# Reshaping a minibinder against a bacterial polyketide cyclase family protein

The target was a Bacteroidota protein, or possibly one domain of it, from the polyketide cyclase / dehydrase and lipid transport family. Its site spanned strands, helices and loops, with many aromatic and aliphatic side chains and several charged ones.

Target sequence: MKIHTSIKINATPQQVWQVLTDFDAYPTWNPFVQSLTGNVKEGERITVKLPGMTFKPVILVFKEHEQLTWLGHLLFKGLFDGEHTFKLEDNGDGTTTFHQSEKFKGLLVGLFKRKLQKDTLPGFEDLNQKLKERVENQT

Starting binder, 91 residues: QHEAFFFAPYLIQRMLEEVLRELAKKNKGSMADVFLDMLKAVLENRDPNDPDPGNLKSAEKVDDNTIRVIFKNGTSADIRVEDGKLRAEEQ

Predicted starting complex, target first:
């Protein structure tokens, strides 16, 4: 199962990437993230503190100005795994198409499929809009 | 207030915990029993043609607040129930 959203941002991929990867600042524009810490490097785990829970996803892809992908799971790997991707497409005109997607695998995916689509898609779209606003206000 | 969320495992864990709490309350039982029954049902109804059948072999009850999941590679993890929440501890 995969969910995909995109939004056009009136800034270069370099400008979008700077905001996207400034993890110490995430709580200032995404208050749901209480902190995001760790070495953001392929093969490393980061620590994501959210209300009432902490997750330690592993970074799968870190391509500067292009892509950030991580893999997280609830409880144990294989129960419900989320491979989350941020991807920057250079439009060639000083703007960027920001792609946010996630692939879901695991025992519980089928059970929660409709609720995933209902509740996850609007959350991705809201993050997309908040990222756009922050990037465009800094440029 | 809409959450600008990008971490689906968080959402699913909250939903799972809420479902388990409500089922345990309705059945006048424990969250651990309900979760164990859910895991067994999921394992028994797994699509045999799924190219990624997962790593879970079985699950069993350790006590009223603890489920042990056993993986195909022989390792295990304990899932504890505390204050209506789930937490994993690997063995």
């Amino acid at each position: 199962m995969k969910i995909h959203t995109s939004i056009k941002i009136n800034a270069t991929p370099q400008q979008v990437w700077q905001v996207l990867t400034d993890f110490d600042a995430y709580p200032t524009w995404n208050p749901f993230v209480q902190s995001l810490t760790g070495n953001v490097k392929e093969g490393e785990r980061i620590t994501v503190k959210l209300p009432g829970m902490t997750f330690k996803p592993v970074i799968l892809v870190f391509k500067e100005h292009e892509q950030l992908t991580w893999l997280g799971h609830l409880l144990f790997k294989g129960l419900f795994d989320g491979e989350h991707t941020f991807k920057l497409e250079d439009n060639g005109d000083g703007t960027t198409t920001f792609h946010q997607s996630e692939k879901f695998k695991g025992l519980l995916v089928g059970l929660f499929k409709r609720k995933l689509q209902k509740d996850t898609l609007p959350g991705f779209e809201d993050l997309n809009q908040k990222l756009k606003e922050r990037v465009e206000n800094q440029t | 207030q809409h959450e600008a969320f990008f971490f689906a495992p968080y959402l699913i864990q909250r939903m799972l915990e809420e479902v388990l709490r409500e089922l345990a309350k309705k059945n006048k039982g424990s969250m651990a029993d309900v979760f164990l029954d859910m895991l067994k049902a999921v394992l028994e109804n797994r699509d045999p043609n799924d190219p990624d059948p997962g790593n879970l072999k079985s699950a069993e009850k350790v006590d009223d607040n603890t489920i042990r999941v056993i993986f195909k590679n022989g390792t295990s993890a304990d899932i504890r129930v505390e204050d209506g929440k789930l937490r994993a501890e690997e063995q």

All structures and effects on binding described here came from computational prediction, not from experiment. Each design made substitutions in the running best, initially the starting binder.

## Design 1: E to D at position 3, A to K at 4, F to H at 7

These loop substitutions were predicted to diminish binding greatly. Binder F7 had rested against target L50, F55, P57 and W70; histidine kept only F55 and hydrogen-bonded to target E102. Binder D3 lost target F32, while K4 gained neighbors. The new contacts probably could not replace the lost hydrophobic packing.

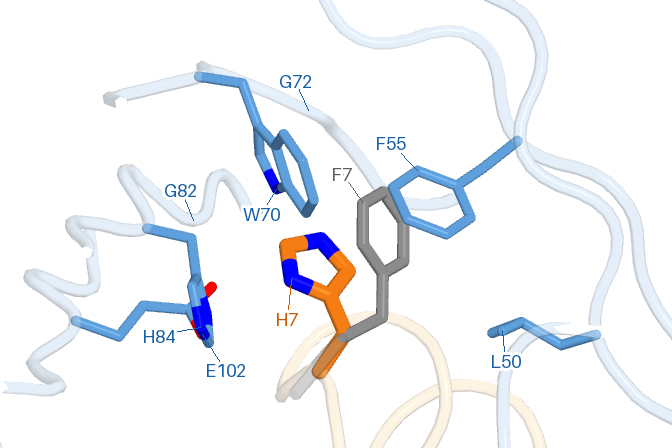
F to H at position 7 near target F55, W70 and E102, with the old side chain gray, the new orange and target residues blue. In every panel, a dashed line is a polar contact in that particular model; only those that persist from model to model count as bonds in the text.

## Design 2: Y to E at position 10, I to V at 79

Predicted binding fell sharply. In the binder's first helix, Y10 had covered target L50, P51, M53 and F55 and hydrogen-bonded to the P51 backbone. Glutamate retained only M53 and F55, a greasy setting likely to disfavor its charge. On the binder's third strand, the shorter V79 lost target L75.

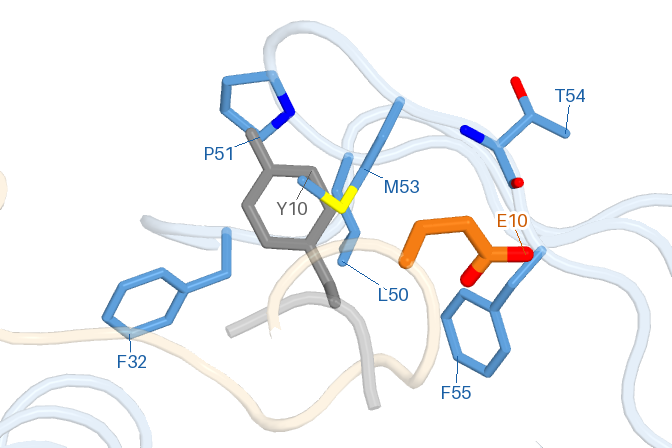
Y to E at position 10, with target P51, M53 and F55.

## Design 3: A to D at position 4, F to L at 6, P to F at 9

This combination was predicted to diminish binding. Binder residue 6 left target V33, W70 and L127 for V48, L50 and F55. Binder D4 hydrogen-bonded to target N30, and the bulkier F9 added target G72 and G82. The binder shifted, suggesting a poor fit in its former orientation.

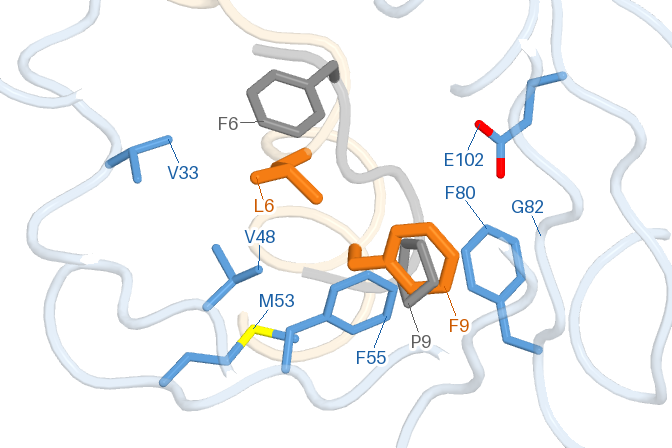
P to F at position 9 and F to L at 6, with target V48, F55 and F80.

## Design 4: F to G at position 5, Y to M at 10

Modelled binding weakened. Binder G5 gave up the ring that had met target F32. Binder M10, though hydrophobic, lost target L50, P51 and the backbone hydrogen bond, hinting that tyrosine's shape and hydroxyl mattered.

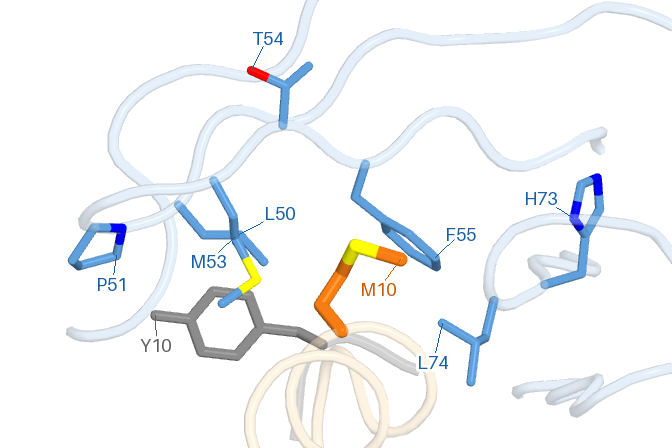
Y to M at position 10, with target L50, P51 and M53.

## Design 5: A to I at position 4, L to S at 16, L to I at 39

A large loss of binding was predicted. The binder could not be placed reliably, so no new contacts explained it. Previously, its A4 had met target D126, its L16 had met target F112, and its L39 had grazed target L79.

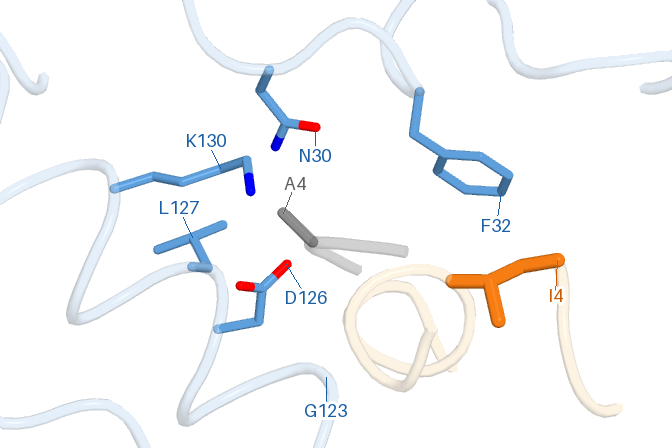
A to I at position 4, overlaid on the earlier pose near target F32 and D126.

## Design 6: F to W at position 6, L to E at 86

The pair was predicted to diminish binding substantially. Binder W6 reached widely, touching target W70, H84, F86, G123, F124 and L127, but binder P9 lost target H73 and L74. On the binder's fourth strand, E86 set a charge against target L75. Either the bulk or the charge could have been responsible.

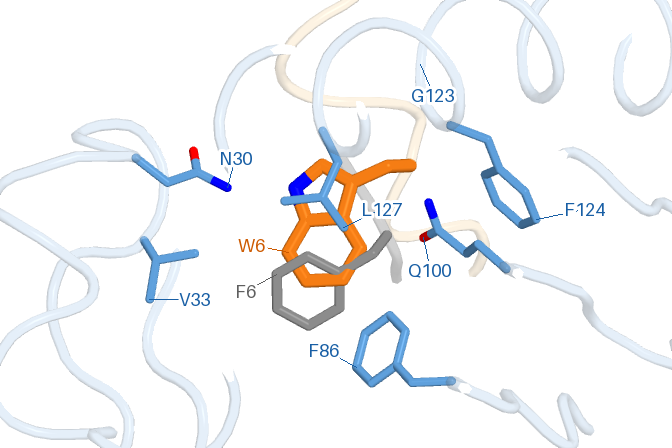
F to W at position 6, with target F86, F124 and L127.

## Design 7: F to E at position 71, I to R at 79

Computed binding dropped steeply. Both binder strand residues had lain against target F76, and neither replacement did, although R79 hydrogen-bonded to the backbone of target L75. Charged side chains apparently made a poor cover for this hydrophobic loop.

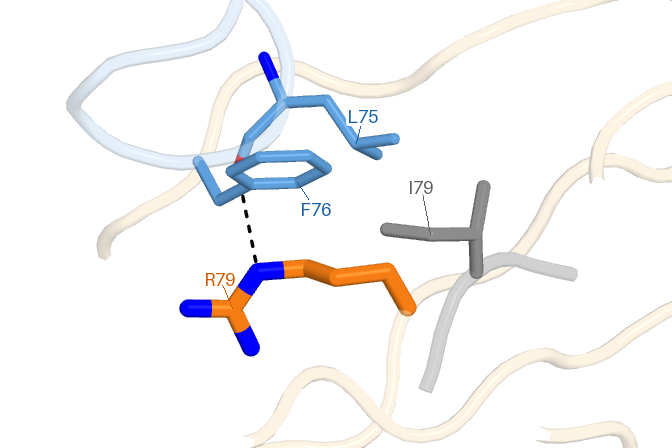
I to R at position 79, with target L75 and F76.

## Design 8: F to G at position 5, A to P at 8

Together these were predicted to boost binding, and both entered the running best. At the start of the binder's first helix, P8 kept alanine's contacts with target F80 and F104 and added E102 and F124. Binder G5 left target F32 and skimmed the helix around G123. Proline may have filled space and stiffened the helix entrance while glycine let the loop bend, but neither was tested alone.

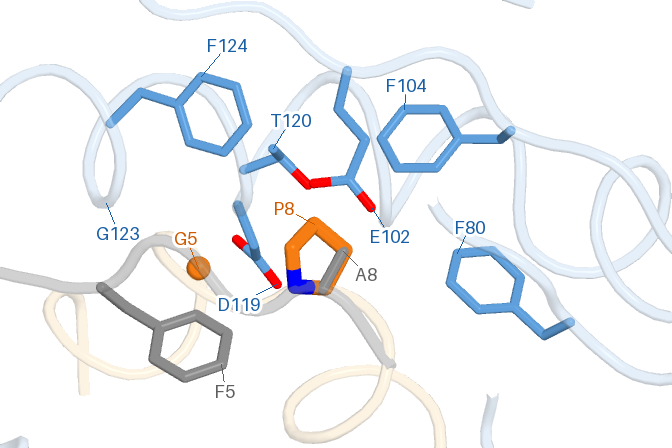
A to P at position 8 and F to G at 5, with target F80, F104 and F124.

## Design 9: E to Y at position 3, A to R at 4

Predicted binding was essentially unchanged, and the pair was not kept. Binder Y3 met target F32 as glutamate had, while R4 only brushed target P122, G123 and D126. These loop positions seemed tolerant.

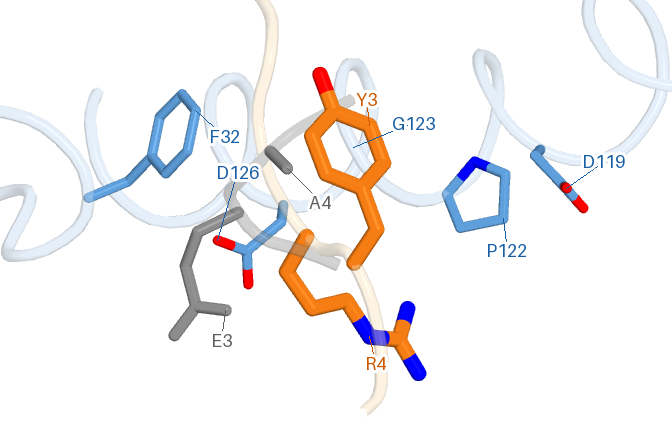
E to Y at position 3 and A to R at 4 near target F32 and D126, with the old binder overlaid on the new pose.

## Design 10: Y to E at position 10, M to L at 15

These substitutions were predicted to diminish binding severely. Binder E10 held only target F55, binder L15 lost methionine's contact with target D119, and the binder moved. The resemblance to design 2 pointed toward the missing tyrosine.

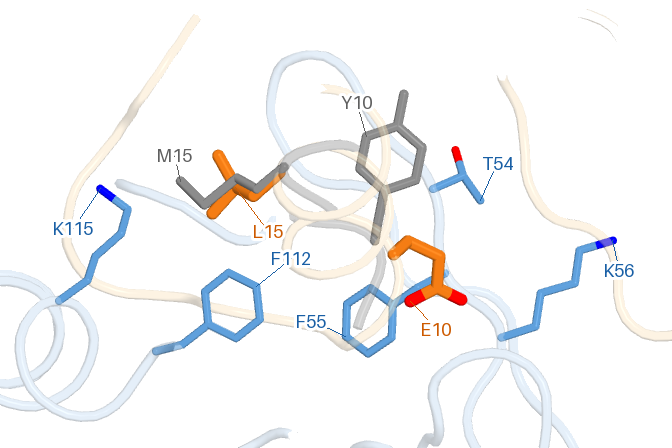
Y to E at position 10 and M to L at 15 near target F55 and F112, with the old binder overlaid on the new pose.

## Design 11: F to M at position 6, Y to E at 10, I to V at 12

Much weaker binding was predicted. Binder M6 traded target F86 and L127 for W70 and H84, and E10 again lacked the hydrogen bond to target P51. The smaller V12 lost target L74 and L116, so several packing defects may have combined.

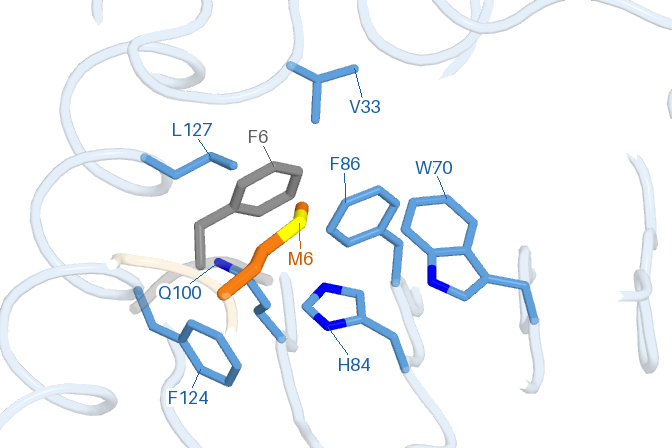
F to M at position 6, with target V33, W70 and H84.

## Design 12: E to I at position 17, F to V at 71

Modelled binding diminished greatly, and no dependable complex emerged to show why. Binder E17 had scarcely reached target M53, whereas F71 had rested on target F76, making the lost ring a plausible cause.

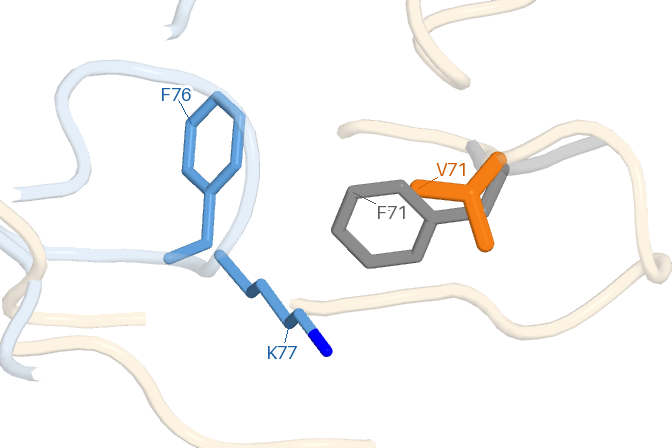
F to V at position 71, overlaid on the earlier pose near target F76 and K77.

## Design 13: F to H at position 6, P to Y at 9

The two were predicted to diminish binding. Binder H6 hydrogen-bonded to target N30, G123 and D126 but abandoned V33 and F86. Binder Y9 hydrogen-bonded to target G72, G82 and E102 but lost L74. Polar groups must shed water on burial, a cost these bonds perhaps failed to repay.

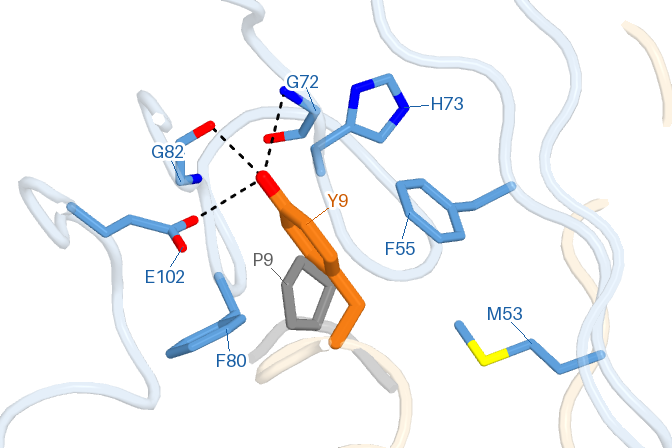
P to Y at position 9, with target G72, G82 and E102.

## Design 14: Y to M at position 10, Q to Y at 13

Predicted binding fell far below the running best. Binder M10 kept target L50 and P51 but lost F32, M53, F55 and the hydrogen bond. One helical turn along, Y13 kept target L74 but lost M53, and the binder shifted. A nearby tyrosine apparently could not stand in for Y10.

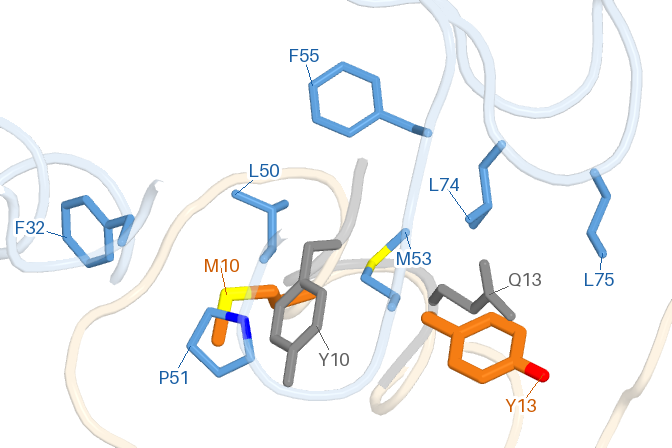
Y to M at position 10 and Q to Y at 13, with target P51, M53 and L74.

## Design 15: A to R at position 4, M to L at 15, V to L at 42

This set was predicted to boost binding and became the running best. Binder R4 grazed target F32 as alanine had, L15 kept target F112 and K115 but lost D119, and L42, in the second helix, still met target L107. These contacts did not explain the gain. Leucine favors helices more than valine does, which may have helped, but no substitution was isolated.

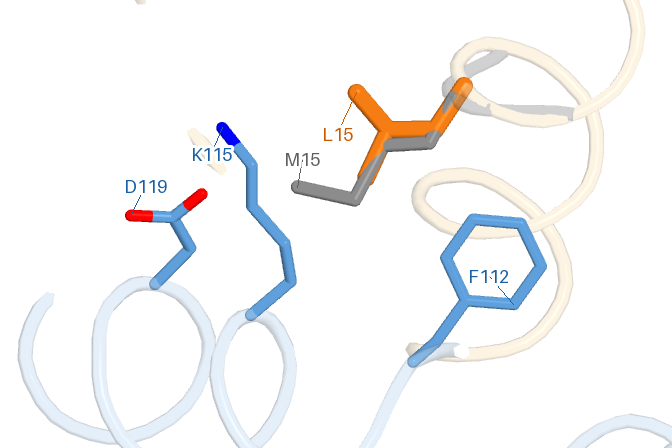
M to L at position 15, with target F112, K115 and D119.

## Design 16: F to P at position 7, I to V at 12, F to L at 71

A steep decline in binding was predicted. Binder P7 lost phenylalanine's contact with target W70. However, binder V12 kept its partners and added target L108, and L71 still met target F76. All three side chains shrank, perhaps loosening the fit even where contacts survived.

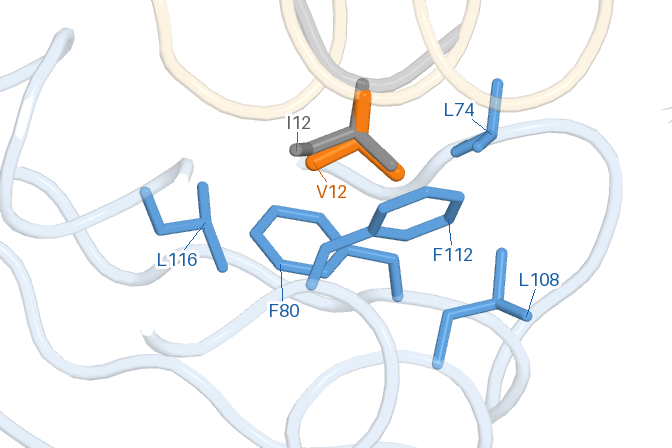
I to V at position 12, with target F80, L108 and F112.

## Design 17: F to P at position 7, R to T at 87

These changes were predicted to diminish binding. Binder P7 again held target L50 and F55 without reaching W70. Binder strand residue 87 only skimmed target L75 before and after, so the proline seemed the likelier cause.

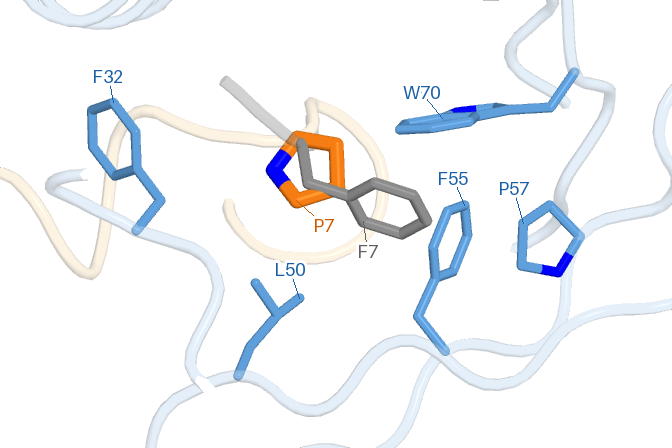
F to P at position 7, with target L50, F55 and W70.

## Design 18: P to E at position 9, R to E at 14

Computed binding stayed about level, and the running best stood. Binder E9 preserved proline's contacts with target F55, H73, L74 and F80 despite the like charge of E102 nearby. Binder E14 lost arginine's contact with target M53, which appeared dispensable here.

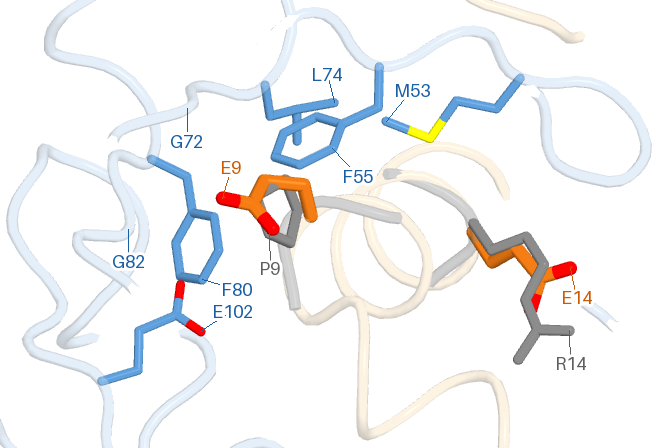
P to E at position 9 and R to E at 14, with target M53, F55 and E102.

## The final binder and the target's preferences

Design 15 was the best overall, with stronger predicted binding than the start. It carried G5 and P8 from design 8, plus R4, L15 and L42.

Final sequence: QHERGFFPPYLIQRLLEEVLRELAKKNKGSMADVFLDMLKALLENRDPNDPDPGNLKSAEKVDDNTIRVIFKNGTSADIRVEDGKLRAEEQ

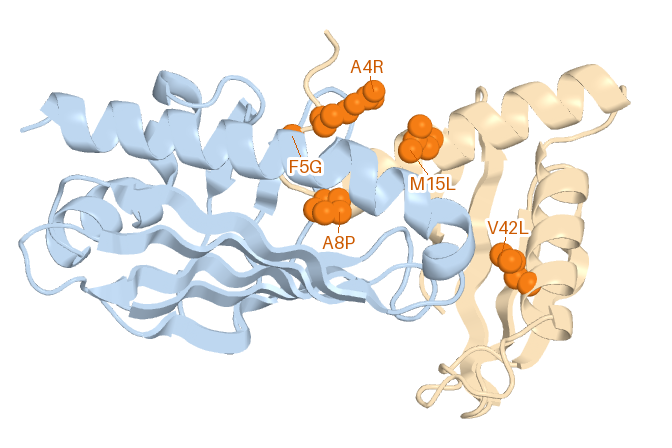
The final complex, with the target pale blue, the binder pale orange and side chains differing from the start as orange spheres.

The predictions favored two main hydrophobic surfaces on the binder. On the first, binder F6 lay against target W70, H84, F86 and L127, F7 against target L50, F55 and W70, and Y10 combined ring packing with a hydrogen bond to the target P51 backbone. Compact P8 and aliphatic I12, L15 and L16 continued this surface toward target F80 and F112. On the second, the binder's aromatic F71 and aliphatic I79 and L86 covered target L75 and F76, while L42 met target L107.

Because substitutions came in groups, individual preferences remained inferences. The predictions disfavored replacing the binder's aromatic residues at 6, 7, 10 and 71, placing large rings at 9, or charging the strand surface, while positions 3, 4 and 14 appeared more permissive. Overall, they favored close nonpolar packing over extra hydrogen bonds gained at its expense.